Nanobody mutations against an OmpR/PhoB-type domain-containing protein

The target is an OmpR/PhoB-type domain-containing protein from Sphingomonadales.

Target sequence, possibly a single domain: MAQKILSEIEIPLLDQAVAQRGYALVLGRPCAAPDRGVAAILRAWRPGMRIRSTHVPEIAVAGCAAWLTAALDAGAADAVSYPVNPYELAARLDVRVRSHMPGDTRIGDLRIDRVRRTIARAGIPIPLVPREFALLLYLAERHGEFVSRRELLEQVWGLRFDPGTNVVAVHISKLRAKIDRGFAAPMIRGVKGLGYRLDAA

Starting nanobody, numbered sequentially along the chain: QVKLEESGGGLVQAGGSLRLSCAASGRTFSIDVVGWFRQTPGKERELVAAINVNDGSTHYADSVKGRFTISRDNAKSTVYLQMNSLKPEDTAVYYCAANSFGGRRAYWGPGTQVTVSS

Folding the sequences together gives this model.
Amino acid sequence: MAQKILSEIEIPLLDQAVAQRGYALVLGRPCAAPDRGVAAILRAWRPGMRIRSTHVPEIAVAGCAAWLTAALDAGAADAVSYPVNPYELAARLDVRVRSHMPGDTRIGDLRIDRVRRTIARAGIPIPLVPREFALLLYLAERHGEFVSRRELLEQVWGLRFDPGTNVVAVHISKLRAKIDRGFAAPMIRGVKGLGYRLDAA
Amino acid sequence: QVKLEESGGGLVQAGGSLRLSCAASGRTFSIDVVGWFRQTPGKERELVAAINVNDGSTHYADSVKGRFTISRDNAKSTVYLQMNSLKPEDTAVYYCAANSFGGRRAYWGPGTQVTVSS
């Protein structure tokens, strides 16, 4: 399936412009966790709006050029003023999709590189063993949501039954020692009965 | 709703001039950008010129820079395309389109034929 560009605004000819680059344009409002098939979001941006995406680039379309700096400072991956050449905008979207994929995931000061399977906190590289990386990535893809111990056993360990060990808790403890200890804001929260959650620092 | 209607098309000799009008009716206060587009048989529709009706900023395709001028009259809710030094390759159906940041959809006019004879 073609990757999607989710746009808040219909810009004339943009659908054909992104189609030439292998994308499908879909009109709609972005949610906090867009479908895995969404490669980028195009926002009709105004001063005061937040950039909320955690795993896809957001590109701001501003109503005047004076707003471009503010959009970039708010976290947009790119910003253009409208009117804009739709083929130029499609090229900018394509560049940001390629440079973001695969594995430039940012949650607060945490950066995750899925290709190299590396992470950094506040610019400091932190070595993880494969299971620790897989655990962190799963939580990061669901940041702000509690993930139960059972779901982690199934999705990270591939187990349909409880092995009778504290393997999840042990790995969470190892992960906290690496990414939370020594940093001002801990990111991994655990609540009995709910599981674990990754929060932005 | 916004309705767009183009006028001013027709037949003109190469080197001549035409002025296209795009008149908007309905909720015209919500329009932020109006553009002119054109399509020749067998080709994809292309942007010719566009104007932000709030700040007056413009964009032109390279093929029309220096020859075409987009402008607006806010009182009449009308956008104009002044086309000078017309060439046979400017022959196309010309469409206007408008959108707003408050709405998700663009509105299109039905189009007007411009034919430039050599």

All structures and binding changes here are computed predictions, not laboratory measurements.

1. The first mutant is N99->F, in CDR3. In the starting design, which serves as the reference, N99 hydrogen-bonds to the backbone of target E10 and to target Y82, and also rests against that tyrosine. Computed binding goes down sharply, and the mutation is dropped. The mutant cannot be placed on the target with confidence, so there are no new contacts to read. Phenylalanine cannot make the amide's hydrogen bonds, which is a plausible cause.

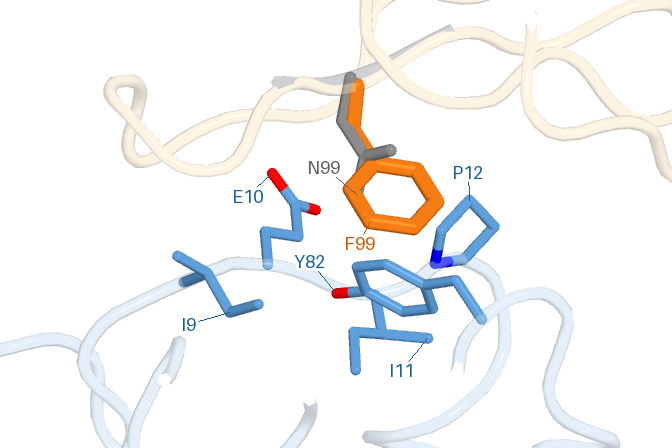
N99->F near target E10 and Y82, with the old side chain in gray, the new one in orange and target residues in blue. Throughout, dashed lines are the polar contacts of just the one model drawn; the description keeps to bonds found in a majority of the models.

2. V33->A shortens a CDR1 side chain that touches target Y82 and P83. The change is computed to be strongly unfavorable, so valine stays. Alanine still reaches Y82 but loses P83. The two extra methyl groups of valine probably fill space beside these rings that alanine leaves open.

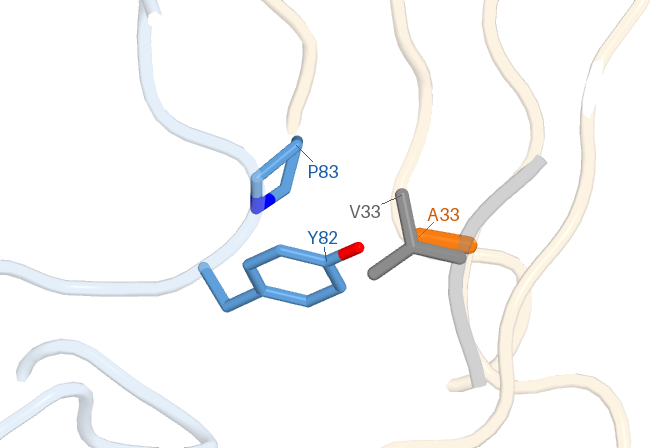
V33->A with target Y82 and P83.

3. A50->I enlarges a CDR2 residue that sits against target P83. Computed binding goes down, and the reference is unchanged. Isoleucine touches target P83 and V84, and binder H59 gains a hydrogen bond to target N85, but binder V33 loses P83. The added bulk may disturb the fit around the proline by more than the new contacts repay.

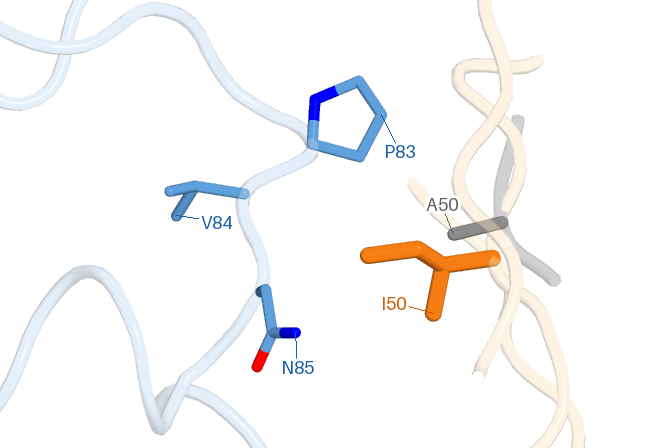
A50->I with target P83, V84 and N85.

4. N99->Q adds a methylene to the side chain that hydrogen-bonds to target Y82 and the E10 backbone. The result is a large fall in computed binding, and asparagine is retained. Glutamine lies against Y82 but makes neither bond, while binder R104 picks up target L27. An amide alone is apparently not enough: it seems to need the reach of asparagine to meet both partners.

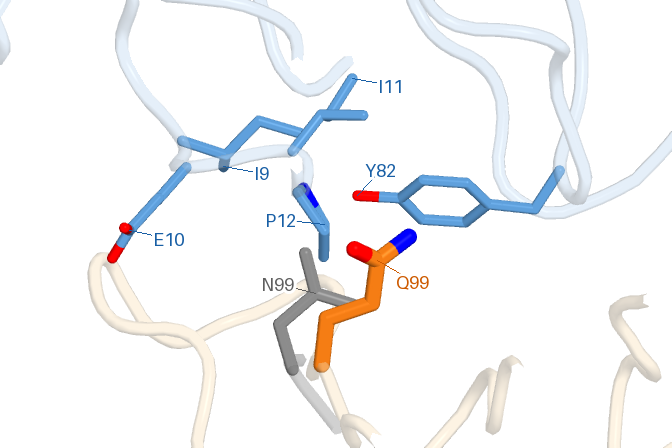
N99->Q beside target I9 through P12 and Y82.

5. H59->Y replaces a CDR2 histidine that contacts target N85. Computed binding goes up, and this mutant becomes the reference. Tyrosine keeps the N85 contact, adds a hydrogen bond to it and extends to target P83. A longer aromatic side chain with a polar tip likely suits this pairing of proline and asparagine. Elsewhere, binder E44 loses its packing against target Q16, and binder R45 its backbone hydrogen bond to the same residue.

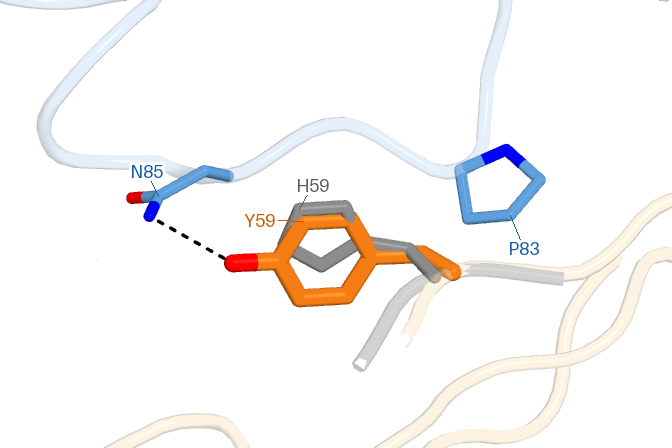
H59->Y with target P83 and N85.

6. N52->W puts an indole in CDR2 where asparagine hydrogen-bonds to the backbone of target G63. This is computed to be highly unfavorable and is not carried forward. No reliable bound arrangement emerges. A small polar group can approach a glycine backbone closely, so tryptophan may both forfeit the bond and crowd the site, though no dependable structure confirms this.

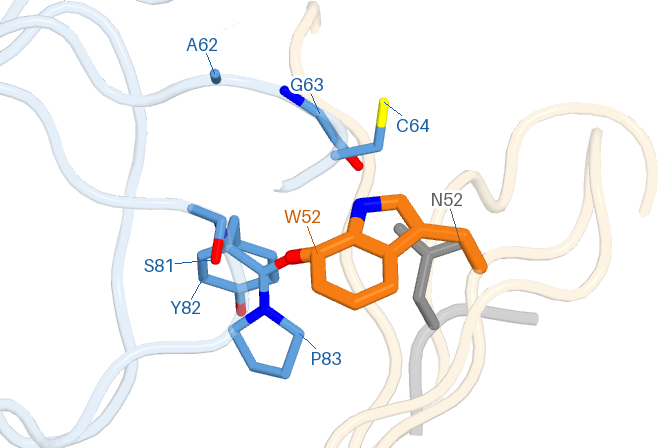
N52->W among target A62, G63, C64, Y82 and P83.

7. N99->Y offers a ring and a hydroxyl in place of the amide that links target Y82 and the E10 backbone. Computed binding falls, leaving the reference as it is. Tyrosine lies against target I11, P12 and Y82 with neither hydrogen bond, and binder V33 slips off target P83. Broader packing does not appear to replace the polar links.

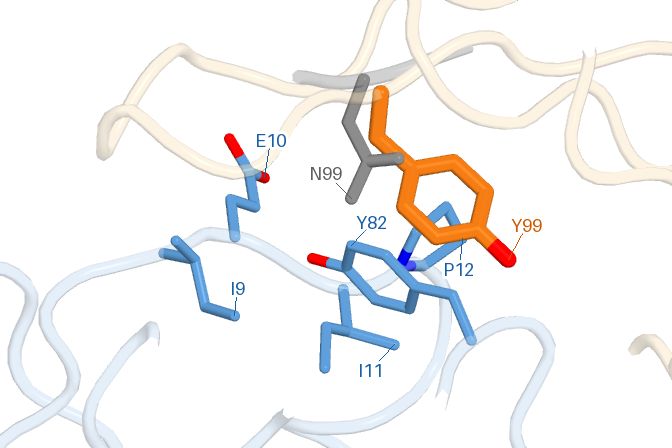
N99->Y with target E10, I11, P12 and Y82.

8. A50->F swaps the methyl group touching target P83 for an aromatic side chain. Computed binding drops steeply, and alanine stays. Phenylalanine contacts target P83 and V84, but binder N52 loses its bond to target G63, binder Y59 leaves P83 and binder F101 leaves target Y82. F101 gains target W45 and binder R45 regains its bond to target Q16, evidently without compensating. As with isoleucine, bulk here seems to displace neighboring contacts.

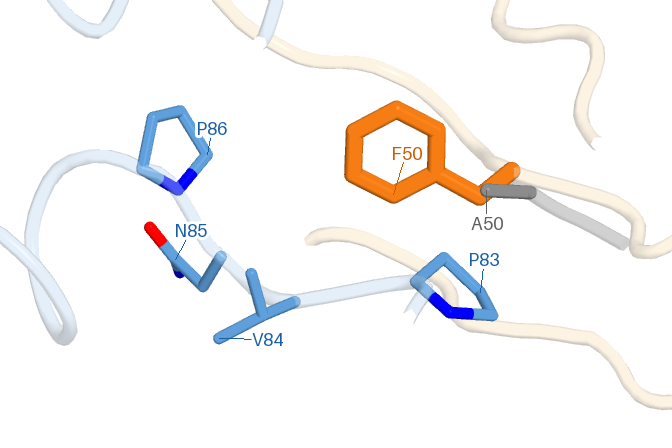
A50->F beside target P83 through P86.

9. Y59->A removes the side chain that touches target P83 and N85 and hydrogen-bonds to the latter. The mutation is computed to be unfavorable, so tyrosine is kept. Alanine retains only P83. Binder L47 now touches N85, and binder E44 and R45 recover their contacts with target Q16. Together with H59->Y, this suggests that engaging N85 from position 59 is worth more than those framework contacts.

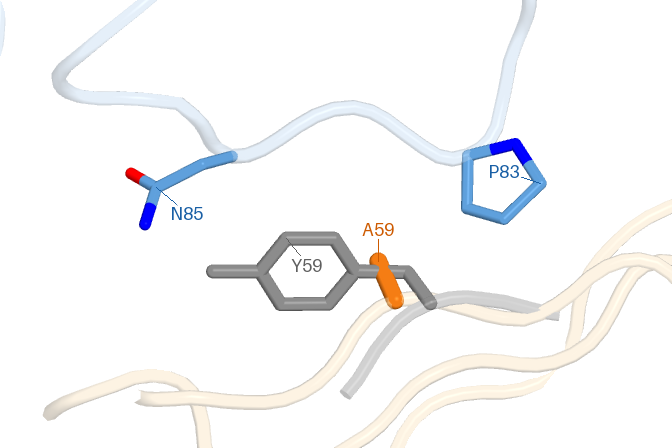
Y59->A with target P83 and N85.

10. D32->Y/V53->F/R104->L alters all three CDRs. Neither D32 nor V53 has a consistent target contact, while R104 shares a backbone-to-backbone hydrogen bond with target E10 and holds its positive charge near target R29. Computed binding rises, making the triple mutant the reference. Y32 touches target I9, G63 and Y82 and hydrogen-bonds to the backbones of target A62 and G63. L104 keeps the E10 bond and lies against target E8, L27 and G28, whereas F53 finds no steady partner. Among other shifts, binder N54 gains a bond to the G63 backbone and binder F101 loses target V61 and A62. New packing and relief of charge repulsion are both plausible reasons, but no single mutation can be credited.

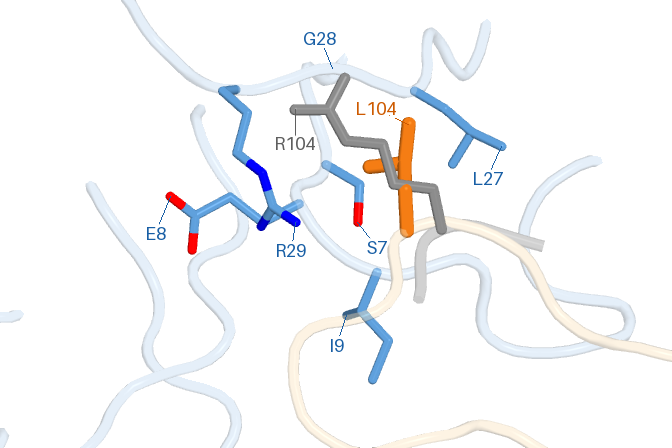
R104->L with target E8, L27, G28 and R29.

11. N54->L exchanges the CDR2 amide now bonded to the backbone of target G63 for a nonpolar side chain of similar size. The exchange is computed to be favorable and joins the reference. Leucine rests against G63 without the hydrogen bond, while binder Y32 stops packing there and binder V33 loses target P83. The contacts do not readily explain the gain; perhaps covering the glycine is worth more than a bond that competes with water.

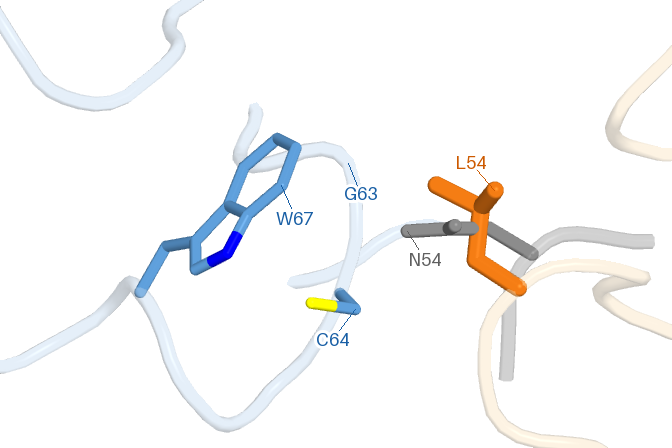
N54->L with target G63, C64 and W67.

12. L104->I moves the branch point of a CDR3 residue that touches target E8, L27 and G28 and pairs with the backbone of target E10. Computed binding is essentially unchanged, and the reference keeps leucine. Isoleucine preserves all these contacts and adds target R29. The patch seems to accept either aliphatic shape.

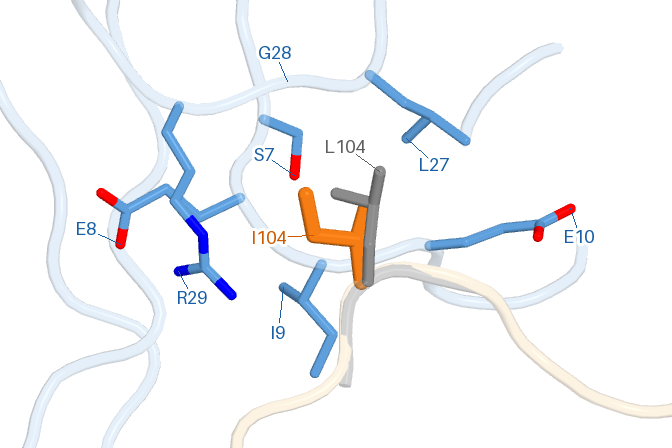
L104->I with target E8, E10, L27, G28 and R29.

13. N99->I places a branched hydrocarbon where asparagine now touches target I9 and Y82 and still hydrogen-bonds to Y82 and the target E10 backbone. Computed binding goes down, and the mutant is set aside. Isoleucine contacts target I9, P12 and Y82, and binder Y32 and F101 rearrange their contacts. Both of the asparagine's hydrogen bonds are gone. With aromatic, longer polar and aliphatic replacements all unfavorable, loss of those bonds is the likeliest shared cause.

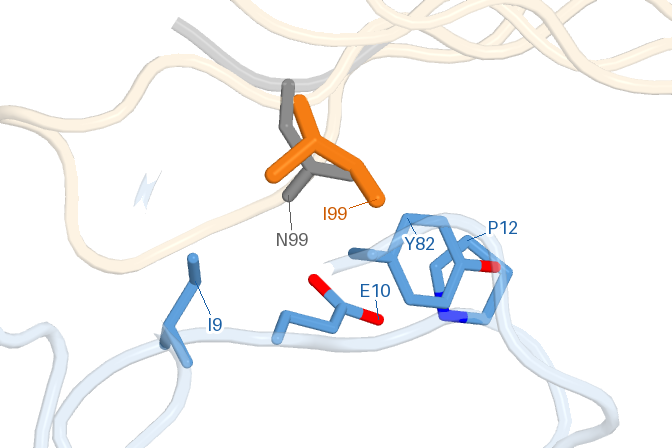
N99->I with target I9, E10, P12 and Y82.

14. L104->N introduces a polar side chain where leucine covers target E8, L27 and G28. It is computed to be unfavorable, and leucine remains. The backbone bond to target E10 survives, but the packing disappears, and binder F101 loses target W67. Since isoleucine is tolerated and asparagine is not, nonpolar contact here probably adds something beyond backbone pairing and the absence of a positive charge.

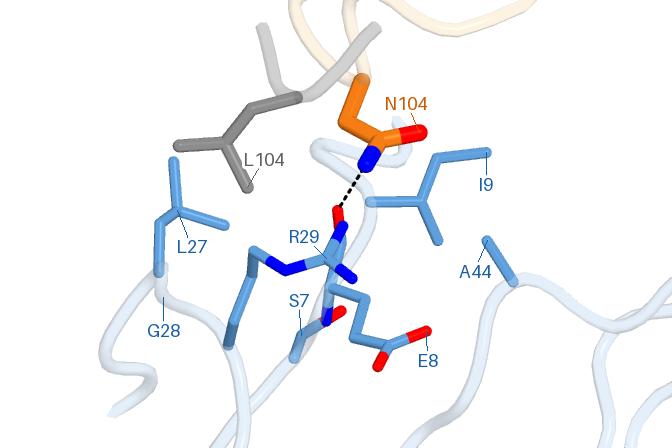
L104->N with target E8, L27, G28 and R29.

15. D55->N neutralizes a CDR2 aspartate that touches target C64 and hydrogen-bonds to the backbone of target A65. Computed binding holds about level, so the reference stands. Asparagine bonds to the backbone of target G63 instead. Binder Y32 gains contacts with target I9 and G63, while binder N52 loses target P83 and binder F101 loses target W67. These shifts may cancel, and the negative charge appears dispensable.

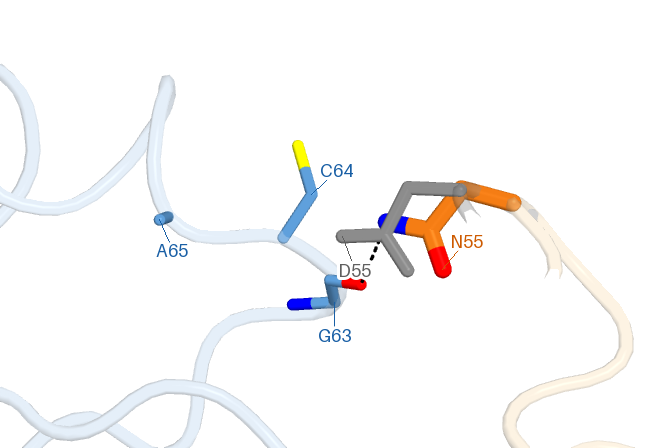
D55->N with target G63, C64 and A65.

The best design carries D32->Y/V53->F/N54->L/H59->Y/R104->L. Its computed binding is far above that of the start, and its interface is predicted with confidence.

Final sequence: QVKLEESGGGLVQAGGSLRLSCAASGRTFSIYVVGWFRQTPGKERELVAAINFLDGSTYYADSVKGRFTISRDNAKSTVYLQMNSLKPEDTAVYYCAANSFGGLRAYWGPGTQVTVSS

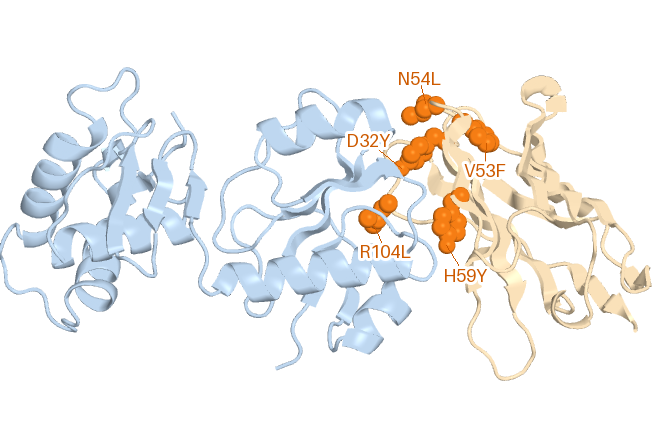
The whole final complex, with the target in pale blue, the binder in pale orange and side chains that differ from the start as orange spheres.

The predictions favor a binder that fits closely around target Y82 and P83 and hydrogen-bonds to the backbone at target E10 and G63. Binder position 99 prefers asparagine, which bridges E10 and Y82, over every replacement tried. Beside the two target rings, valine does better than alanine at binder position 33, and alanine does better than larger residues at 50. The compact, polar N52 of the binder bonds to the G63 and Y82 backbones, and tyrosine at 59 spans target P83 and N85.

At binder position 104, the predictions favor leucine or isoleucine against target E8, L27 and G28. Near target G63, they favor leucine at 54 and accept either aspartate or asparagine at 55. Binder Y32, which finally rests on target Y82, and F53 are supported only as part of a combined change. Binder framework residues F37, E44, R45 and W108 cover the target patch of P12, L13 and Q16, but their preferences are untested.

The changes to avoid, by these predictions, are replacing binder N99, adding bulk at 50, placing tryptophan at 52, trimming 33 or 59 to alanine, and putting a small polar side chain at 104. Extra contacts at one position tend not to raise computed binding when they cost the hydrogen bonds of N99 or unsettle the fit around target P83.